Antibody Fv design against a recombinase family protein from Francisella noatunensis

The target is a recombinase family protein from Francisella noatunensis, and the sequence used here may be only one domain of it. Recombinases cut and rejoin DNA strands. The binder is an antibody Fv, with a heavy chain (H:) and a light chain (L:). Everything on this page is computed: the structures are modelled, and the outcomes are a model's estimate of binding, not laboratory measurements.

Target sequence: MSQRIGYIRVSSKNQNLDRQLEVMQKYNVEKLFQEKISARDTNREQLKELLKYTREKDVVYVESYSRLARSTADLLSLLDQFNKKGFGLCIR

Starting design: VH: QVQLVQSGAEVKKPGSSVKVSCKASGYSISDYELHWVRQAPGQGLEWIGWIDVDIGSTEYNEKFKGKATITADESTNTAYMELSSLRSEDTAVYYCARTDDFFGFAYWGQGTLVTVSS VL: DIQMTQSPSTLSASVGDRVTITCRSSQSNKFPRVEILEEWYQQKPGKAPKLLIYKASNLYSGVPARFSGSGSGTEFTLTISSLQPDDFATYYCFQEDVLSITFGQGTKVEVK

Predicted complex (target, then binder):
Amino acid sequence: MSQRIGYIRVSSKNQNLDRQLEVMQKYNVEKLFQEKISARDTNREQLKELLKYTREKDVVYVESYSRLARSTADLLSLLDQFNKKGFGLCIR
Amino acid sequence: QVQLVQSGAEVKKPGSSVKVSCKASGYSISDYELHWVRQAPGQGLEWIGWIDVDIGSTEYNEKFKGKATITADESTNTAYMELSSLRSEDTAVYYCARTDDFFGFAYWGQGTLVTVSS
Amino acid sequence: DIQMTQSPSTLSASVGDRVTITCRSSQSNKFPRVEILEEWYQQKPGKAPKLLIYKASNLYSGVPARFSGSGSGTEFTLTISSLQPDDFATYYCFQEDVLSITFGQGTKVEVK
Repeated sequence: MSQRIGYIRVSSKNQNLDRQLEVMQKYNVEKLFQEKISARDTNREQLKELLKYTREKDVVYVESYSRLARSTADLLSLLDQFNKKGFGLCIR
Repeated sequence: QVQLVQSGAEVKKPGSSVKVSCKASGYSISDYELHWVRQAPGQGLEWIGWIDVDIGSTEYNEKFKGKATITADESTNTAYMELSSLRSEDTAVYYCARTDDFFGFAYWGQGTLVTVSS
Repeated sequence: DIQMTQSPSTLSASVGDRVTITCRSSQSNKFPRVEILEEWYQQKPGKAPKLLIYKASNLYSGVPARFSGSGSGTEFTLTISSLQPDDFATYYCFQEDVLSITFGQGTKVEVK
């Protein structure tokens, strides 16, 4: 049975967090991974945990591509992993 | 009430630059991506780029890299797009547009006509 | 990267006609489990575009039920089941994938 998994990445300000939580509720997300960025965003512990948790046919929900990666190269590498593991991805 | 209000029309000479503003009200510009789209007279829509103010990221259509610079000022809740080295083919209406949750560009500015002529 | 080609470029129609506009993308989805966003916009002269259809087939709030969207892969359609006077406008398809955001070239629907 596929699971709906959310990934949220926001600054420390929290304004965007409330909106992303509302979107996740509308999608009936069952498991949520949340990260906050620092002045330099080099730590992706919750994304790593999401990748360990997610199973084939699970669907990951994010607001936009910019929440997953800061560069096209990083995004393409991540999507290769999604494809190899059979993860779905829904944007907004 | 979400609203995007753009700066007024500009007439510019070739080789100069222009900075168009897009003031947001009814939400914080750090909450949603903000995009810029242009439309030359009698032509279709052309995407320029976006800014995600929350994480400090921008992306540009390859055509506009080195041409357009998108910035924002959270304290005034205003986004900006600067076009450099203006040429006559840059004459267009420039729109800012915001995405909305599960939807596409639900909110658009009124457009800013930039005319480049000598 | 991706080119979106609409067909036809101009369409003459009468009130009450069924109107179909087709949009084709130049490339198939490289990541079949990753959603590609497909949208339709309406624009009237001197005005900003308005969102009609999001995620290929969903009506945006306030859009009349006579509008519908369908399609998958590289081909998408917008249908107006019974054209109304307010529907004479230019229509744009839109695609957002991991690499690019692209509008189609537009389809002008005008009075026959």

Residues with an H: or L: prefix belong to the binder, and those without one belong to the target. Numbering is sequential along each chain, not an antibody scheme.

The site has three parts. One is rich in positive charge, with K13, R19, K26, R67 and R92. Another is a greasy helix face formed by L75, L76 and L79, with D80 and N83 close by. The third is the strand L89-C90-I91, whose backbone is open to hydrogen bonding. In the starting design the heavy chain covers much of the charged part: H:D52 and H:D54 form salt bridges with R67, and H:D101 forms one with R19. CDR-L1 runs along the strand, while L:F31, L:V98 and L:L99 cover the helix face. Each design below carries two mutations and is compared with the working design, meaning the best so far.

The first design combines L:F31->Y and L:R33->N, both in CDR-L1. It is expected to leave affinity about where it was, so the working design stays as it is. L:F31 sits against L76, L79 and D80, and L:Y31 keeps the two leucines but not D80. L:R33 lies along G86, F87 and G88 and pairs with L89 through its backbone. L:N33 keeps that pairing, touches N83 and bonds to the backbone of F87. The new polar contacts may offset the lost arginine surface.

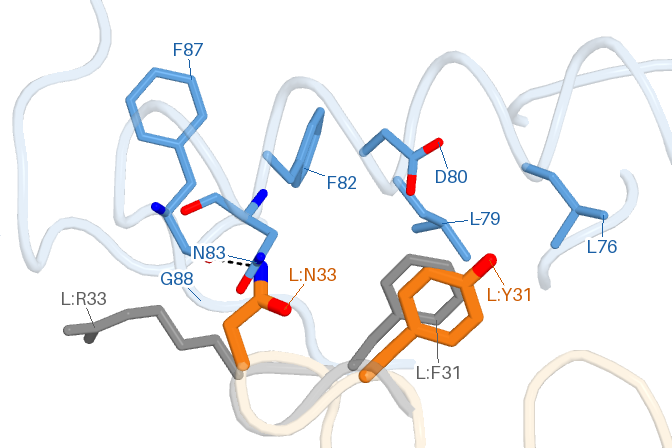
L:F31->Y and L:R33->N near L76, L79, D80, N83 and F87, with the old side chains gray, the new ones orange and the target blue. Here and below, any dashes link polar atoms that lie close in one sampled model; a bond that most other predictions lack is treated as absent in the text.

Next come H:G104->N, in CDR-H3, and L:F31->Y again. This pair is expected to reduce affinity greatly, and neither mutation is kept. H:G104 makes only marginal contact with R92 beforehand. Afterwards the model cannot place the binder reliably, so there are no new contacts to read. Tyrosine at L:31 is tolerated in the previous design, which makes the bulkier residue at H:104 the likelier problem, though nothing here tests it alone.

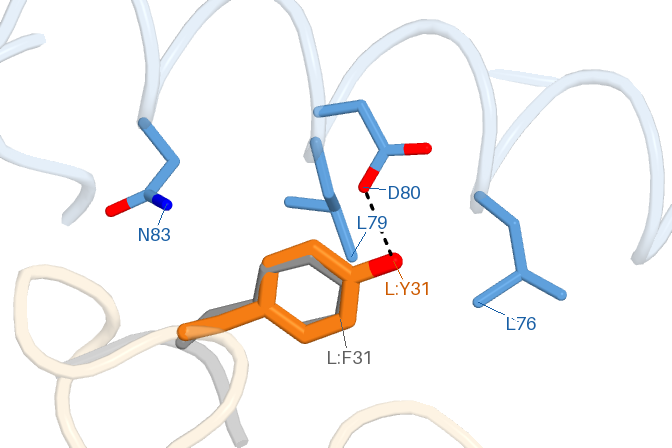
L:F31->Y beside L76, L79, D80 and N83.

The third design pairs H:E33->R, in CDR-H1, with L:R33->I. A large drop in affinity is expected, and the working design is unchanged. H:E33 hydrogen-bonds to S64 and S66, close to R67, while L:R33 covers G86, F87 and G88. The new complex has no dependable placement. One plausible reason is that an arginine at H:33 brings positive charge to an already positive area, but the two mutations cannot be separated.

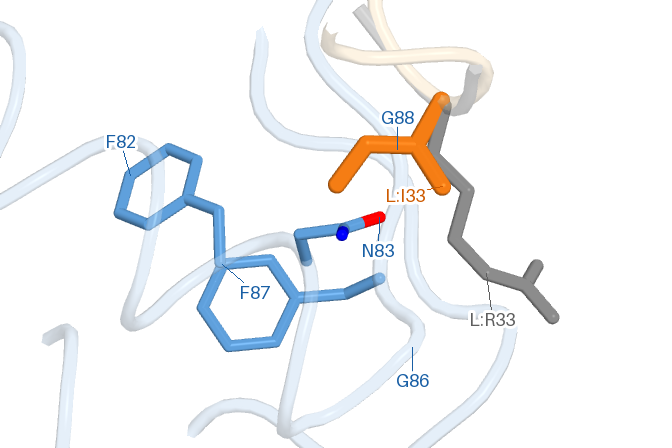
L:R33->I near N83, G86, F87 and G88.

L:V98->I and L:L99->F both fall in CDR-L3, over the helix face. Together they are expected to reduce affinity by a wide margin, so valine and leucine remain. L:V98 rests on Y65, L75 and L79, and L:L99 on L76. Both replacements are still greasy, so polarity is not the issue. The added bulk may not fit, but the model finds no reliable pose that would show it.

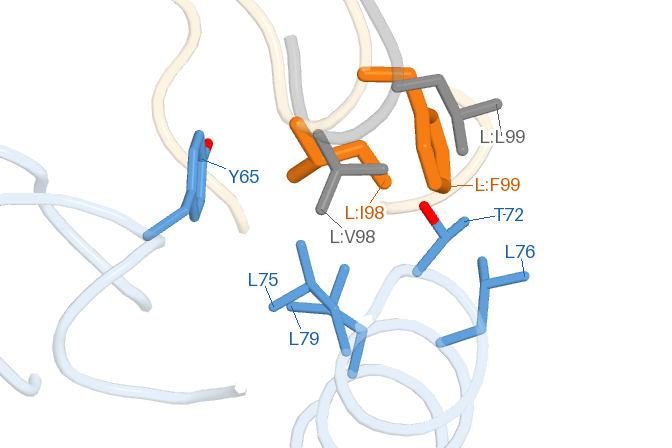
L:V98->I and L:L99->F near Y65, L75, L76 and L79.

The design with L:F31->Y and L:E35->N is expected to enhance affinity, and both mutations are carried forward. L:Y31 now touches L76, L79, D80 and N83 and hydrogen-bonds to D80, which phenylalanine cannot do through its side chain. L:E35 pairs with L89 through its backbone and reaches the backbone of I91 with its side chain. L:N35 keeps both bonds without the negative charge. L:R33, itself unchanged, gains hydrogen bonds to N83. The extra polar contacts probably help, but the gain belongs to the pair.

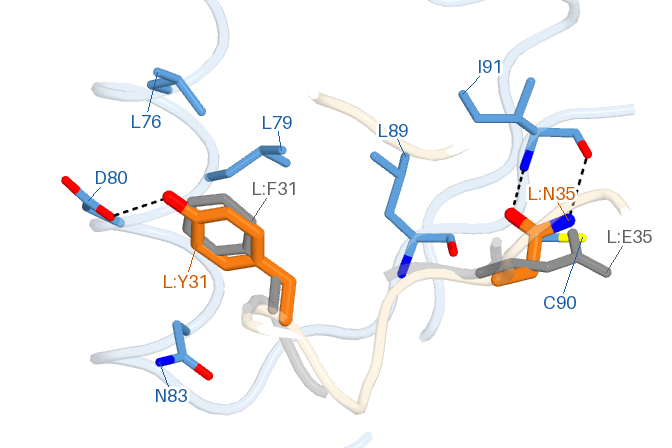
L:F31->Y and L:E35->N near L79, D80, N83, L89 and I91.

H:S30->T is then combined with L:R33->N. This design is expected to reduce affinity, and the working design keeps serine and arginine. H:T30 holds the same backbone hydrogen bond to N16 that H:S30 makes, so little changes there. L:R33 gives up its hydrogen bonds to N83 and its cover over G86, and L:N33 offers a bond to the backbone of F87 in return. The shorter side chain is a reasonable suspect.

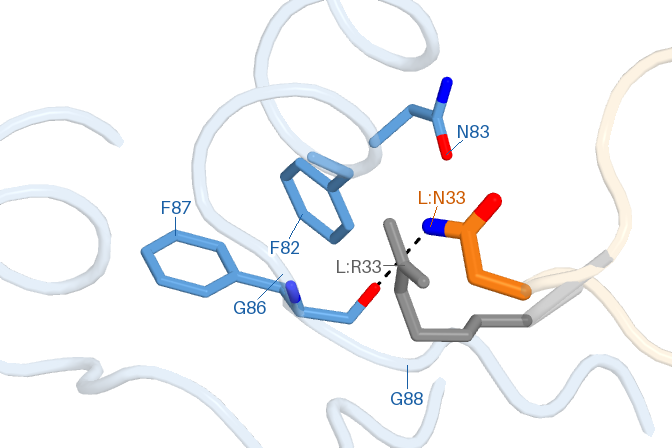
L:R33->N near N83, G86 and F87.

Another design reverts L:Y31->F and again carries L:R33->N. Affinity is expected to fall, and neither mutation is adopted. L:F31 keeps L76 and L79 but loses D80 and N83, including the hydrogen bond to D80. L:N33 contacts N83 and F87 but no longer bonds to N83. Polar contacts disappear at both positions, which fits the result without dividing the blame.

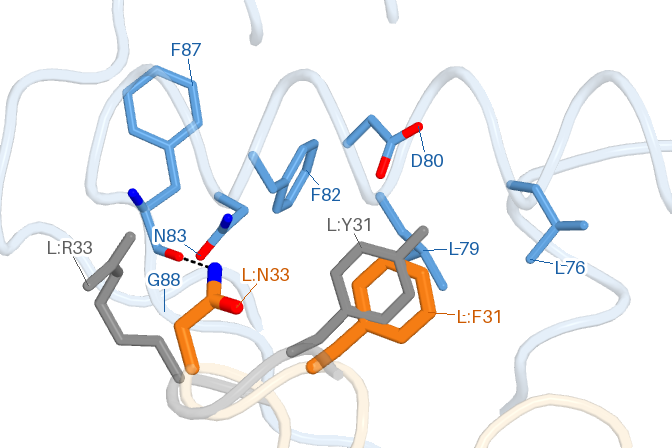
L:Y31->F and L:R33->N near L76, L79, D80, N83 and F87.

L:P32->T and L:N35->Y come next, both in CDR-L1. They are expected to reduce affinity greatly, so L:P32 and L:N35 stay. L:P32 only grazes N83, while L:N35 sits on C90 and I91 and bonds to the strand at L89 and I91. The mutated complex is not placed with any confidence. Tyrosine is much larger than asparagine and may crowd the strand, although the loss of proline could also matter.

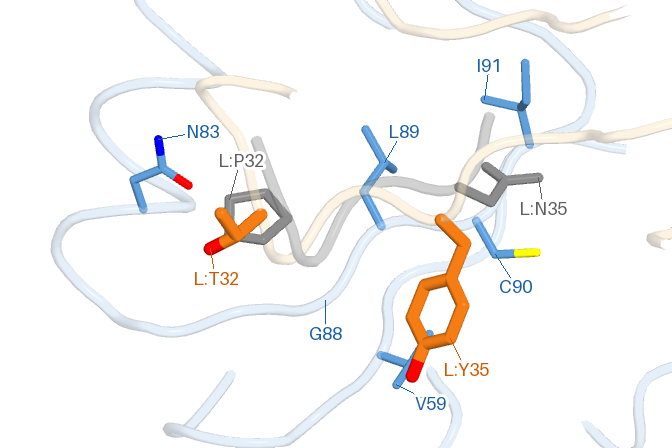
L:P32->T and L:N35->Y near N83, L89, C90 and I91.

With L:V34->W and L:D97->L, affinity is expected to drop sharply, and the working design is kept. Here the binder is still placed. L:W34 adds L79 to the L89 contact made by valine, and L:L97 loses the slight touch L:D97 has on Y65. Meanwhile L:Y31 comes away from L76 and L79, and L:R33 loses its bond to the backbone of N83. The large tryptophan may be displacing its neighbors, so its own added contact does not pay.

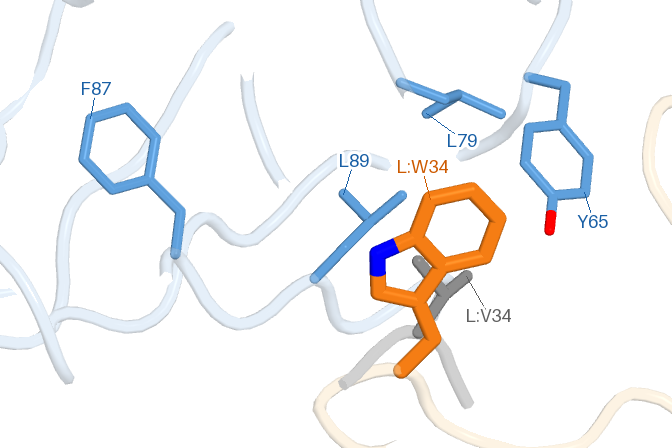
L:V34->W near Y65, L79, F87 and L89.

H:Y32->D and L:Y31->D replace one tyrosine in each chain with aspartate. The expected effect is a large reduction in affinity, and both tyrosines stay. H:Y32 lies against R19, and L:Y31 covers L76 and L79 while bonding to D80. No reliable pose remains. At L:31, a negative charge beside D80 and the leucines is a poor match. At H:32 aspartate would face a positive residue, so charge alone does not condemn that change.

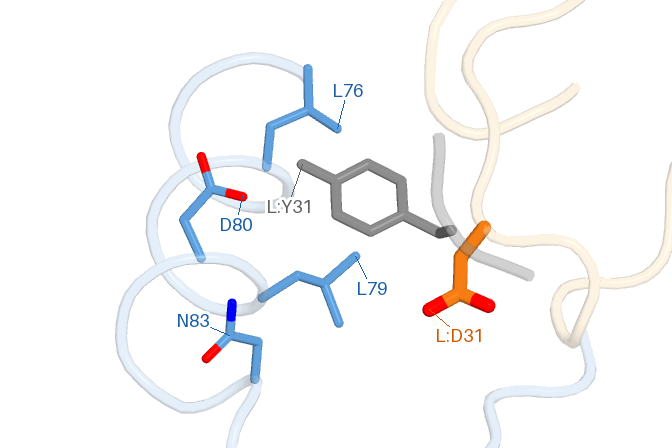
L:Y31->D near L76, L79, D80 and N83.

H:I55->V, in CDR-H2, is tried with L:R33->N. This design is expected to reduce affinity, so neither change is kept. H:I55 rests on I37 and S66, and H:V55 on I37 and R67, a modest shift. L:N33 keeps the backbone pairing with L89 and bonds to the backbone of F87, but loses the arginine's hydrogen bonds to N83 and its contact with G86. The larger loss of contact is at L:33.

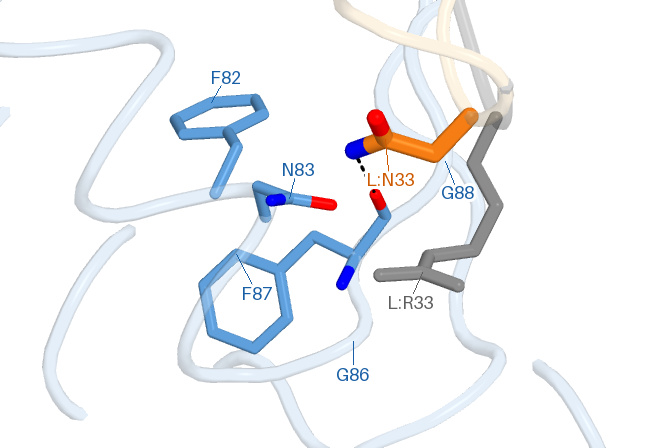
L:R33->N near F82, N83, G86 and F87.

H:S30->N and H:I55->V together are expected to leave affinity about the same, and the working design does not change. H:S30 bonds to N16 through its backbone, and H:N30 bonds to Q15 instead. H:V55 touches R67 but no longer I37 or S66. One polar contact replaces another while some greasy contact is lost, and the model sees no clear net effect.

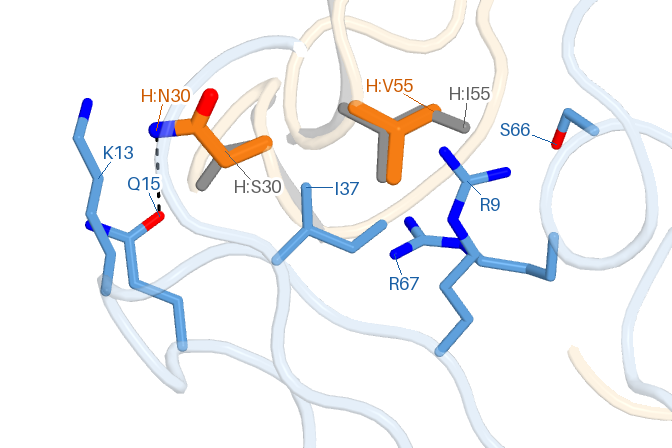
H:S30->N and H:I55->V near Q15, I37, S66 and R67.

For H:F103->Q with L:R33->I, no real change in affinity is expected, and neither mutation is taken up. H:F103 only skims R92, whereas H:Q103 pairs with it backbone to backbone. L:I33 sits against F82, N83 and F87 and keeps the pairing with L89, but cannot replace the arginine's hydrogen bonds to N83. Elsewhere H:D101 gains a bond to Y27, while H:E59 loses T72 and L:K55 loses Y27. Gains and losses appear to balance.

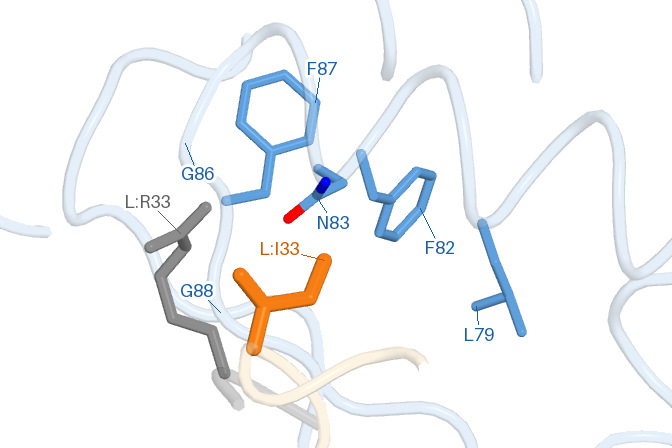
L:R33->I near L79, F82, N83, F87 and G88.

H:I55->V returns, now with L:D97->Y. The pair is expected to enhance affinity greatly, and both mutations join the working design. H:V55 touches I37, S66 and R67, one residue more than isoleucine does. L:Y97 makes no more of Y65 than aspartate did. L:K30 gains a backbone hydrogen bond to N83 and L:L99 reaches L75, but L:V98 loses Y65 and L75. These small changes do not explain so large a predicted gain, and neither mutation can claim it alone.

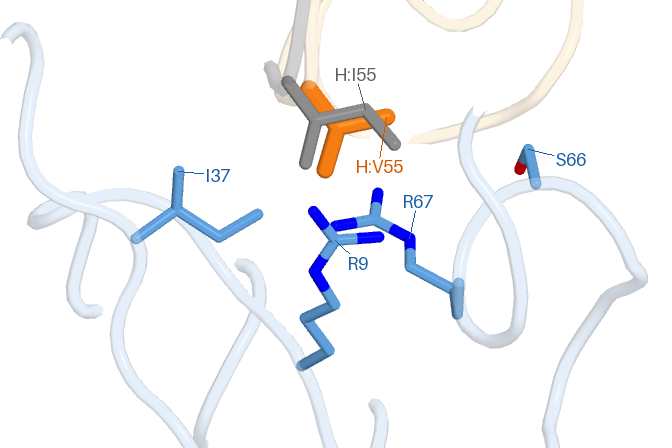
H:I55->V near R9, I37, S66 and R67.

H:F102->I, in CDR-H3, is paired with L:L99->K. Affinity is expected to stay about level, and the working design stands. H:F102 covers V23, K26 and Y27, while H:I102 touches Y27 and R92. L:K99 swaps the leucine's contacts with L75 and L76 for a hydrogen bond to T72. New salt bridges, H:D101 with K26 and L:E39 with R92, may make up for the lost greasy surface.

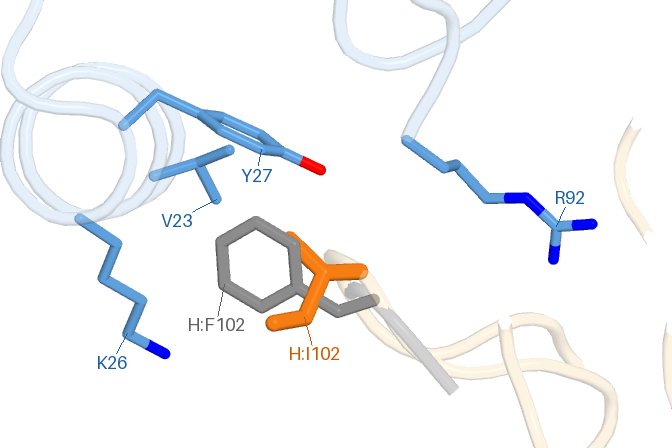
H:F102->I near V23, K26, Y27 and R92.

The best design overall is therefore the one with H:I55->V and L:D97->Y added to L:F31->Y and L:E35->N. It is predicted to bind far better than the starting design, with a confidently modelled interface.

Final design: VH: QVQLVQSGAEVKKPGSSVKVSCKASGYSISDYELHWVRQAPGQGLEWIGWIDVDVGSTEYNEKFKGKATITADESTNTAYMELSSLRSEDTAVYYCARTDDFFGFAYWGQGTLVTVSS VL: DIQMTQSPSTLSASVGDRVTITCRSSQSNKYPRVNILEEWYQQKPGKAPKLLIYKASNLYSGVPARFSGSGSGTEFTLTISSLQPDDFATYYCFQEYVLSITFGQGTKVEVK

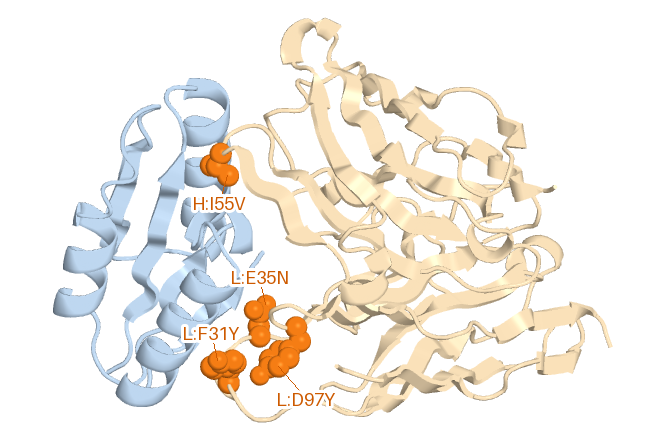
The whole final complex, with the target pale blue, the binder pale orange and the side chains that differ from the start shown as orange spheres.

What this target wants, as far as the predictions show, is a binder that matches its three parts. Against the positive part, the modelled interface relies on acidic side chains: H:D52 and H:D54 at R67, H:D101 at R19, H:E74 at K13 and L:E96 at R92. None of these is varied here, so their value is inferred from contacts alone. The one design that puts an arginine nearby, at H:33, does badly, though it also changes L:33.

On the helix face, L:31 favors an aromatic residue, and tyrosine can also bond to D80. Aspartate there appears only in a design that fares far worse. L:V98 and L:L99 supply greasy contact. Enlarging both together is unfavorable, while lysine at L:99 is tolerated alongside H:F102->I.

Along the strand, L:35 favors a compact polar residue such as asparagine, and tyrosine there coincides with a large loss. Arginine is the safest choice at L:33: asparagine and isoleucine never come with a predicted gain, and at best they break even. Valine at H:55 is acceptable but gives mixed results depending on its partner, and its success with L:Y97 should be read as a property of the pair.

The predictions also advise caution with extra bulk at H:G104 and L:V34, although each was changed alongside another residue. Testing the four retained mutations one at a time would show which of them matter.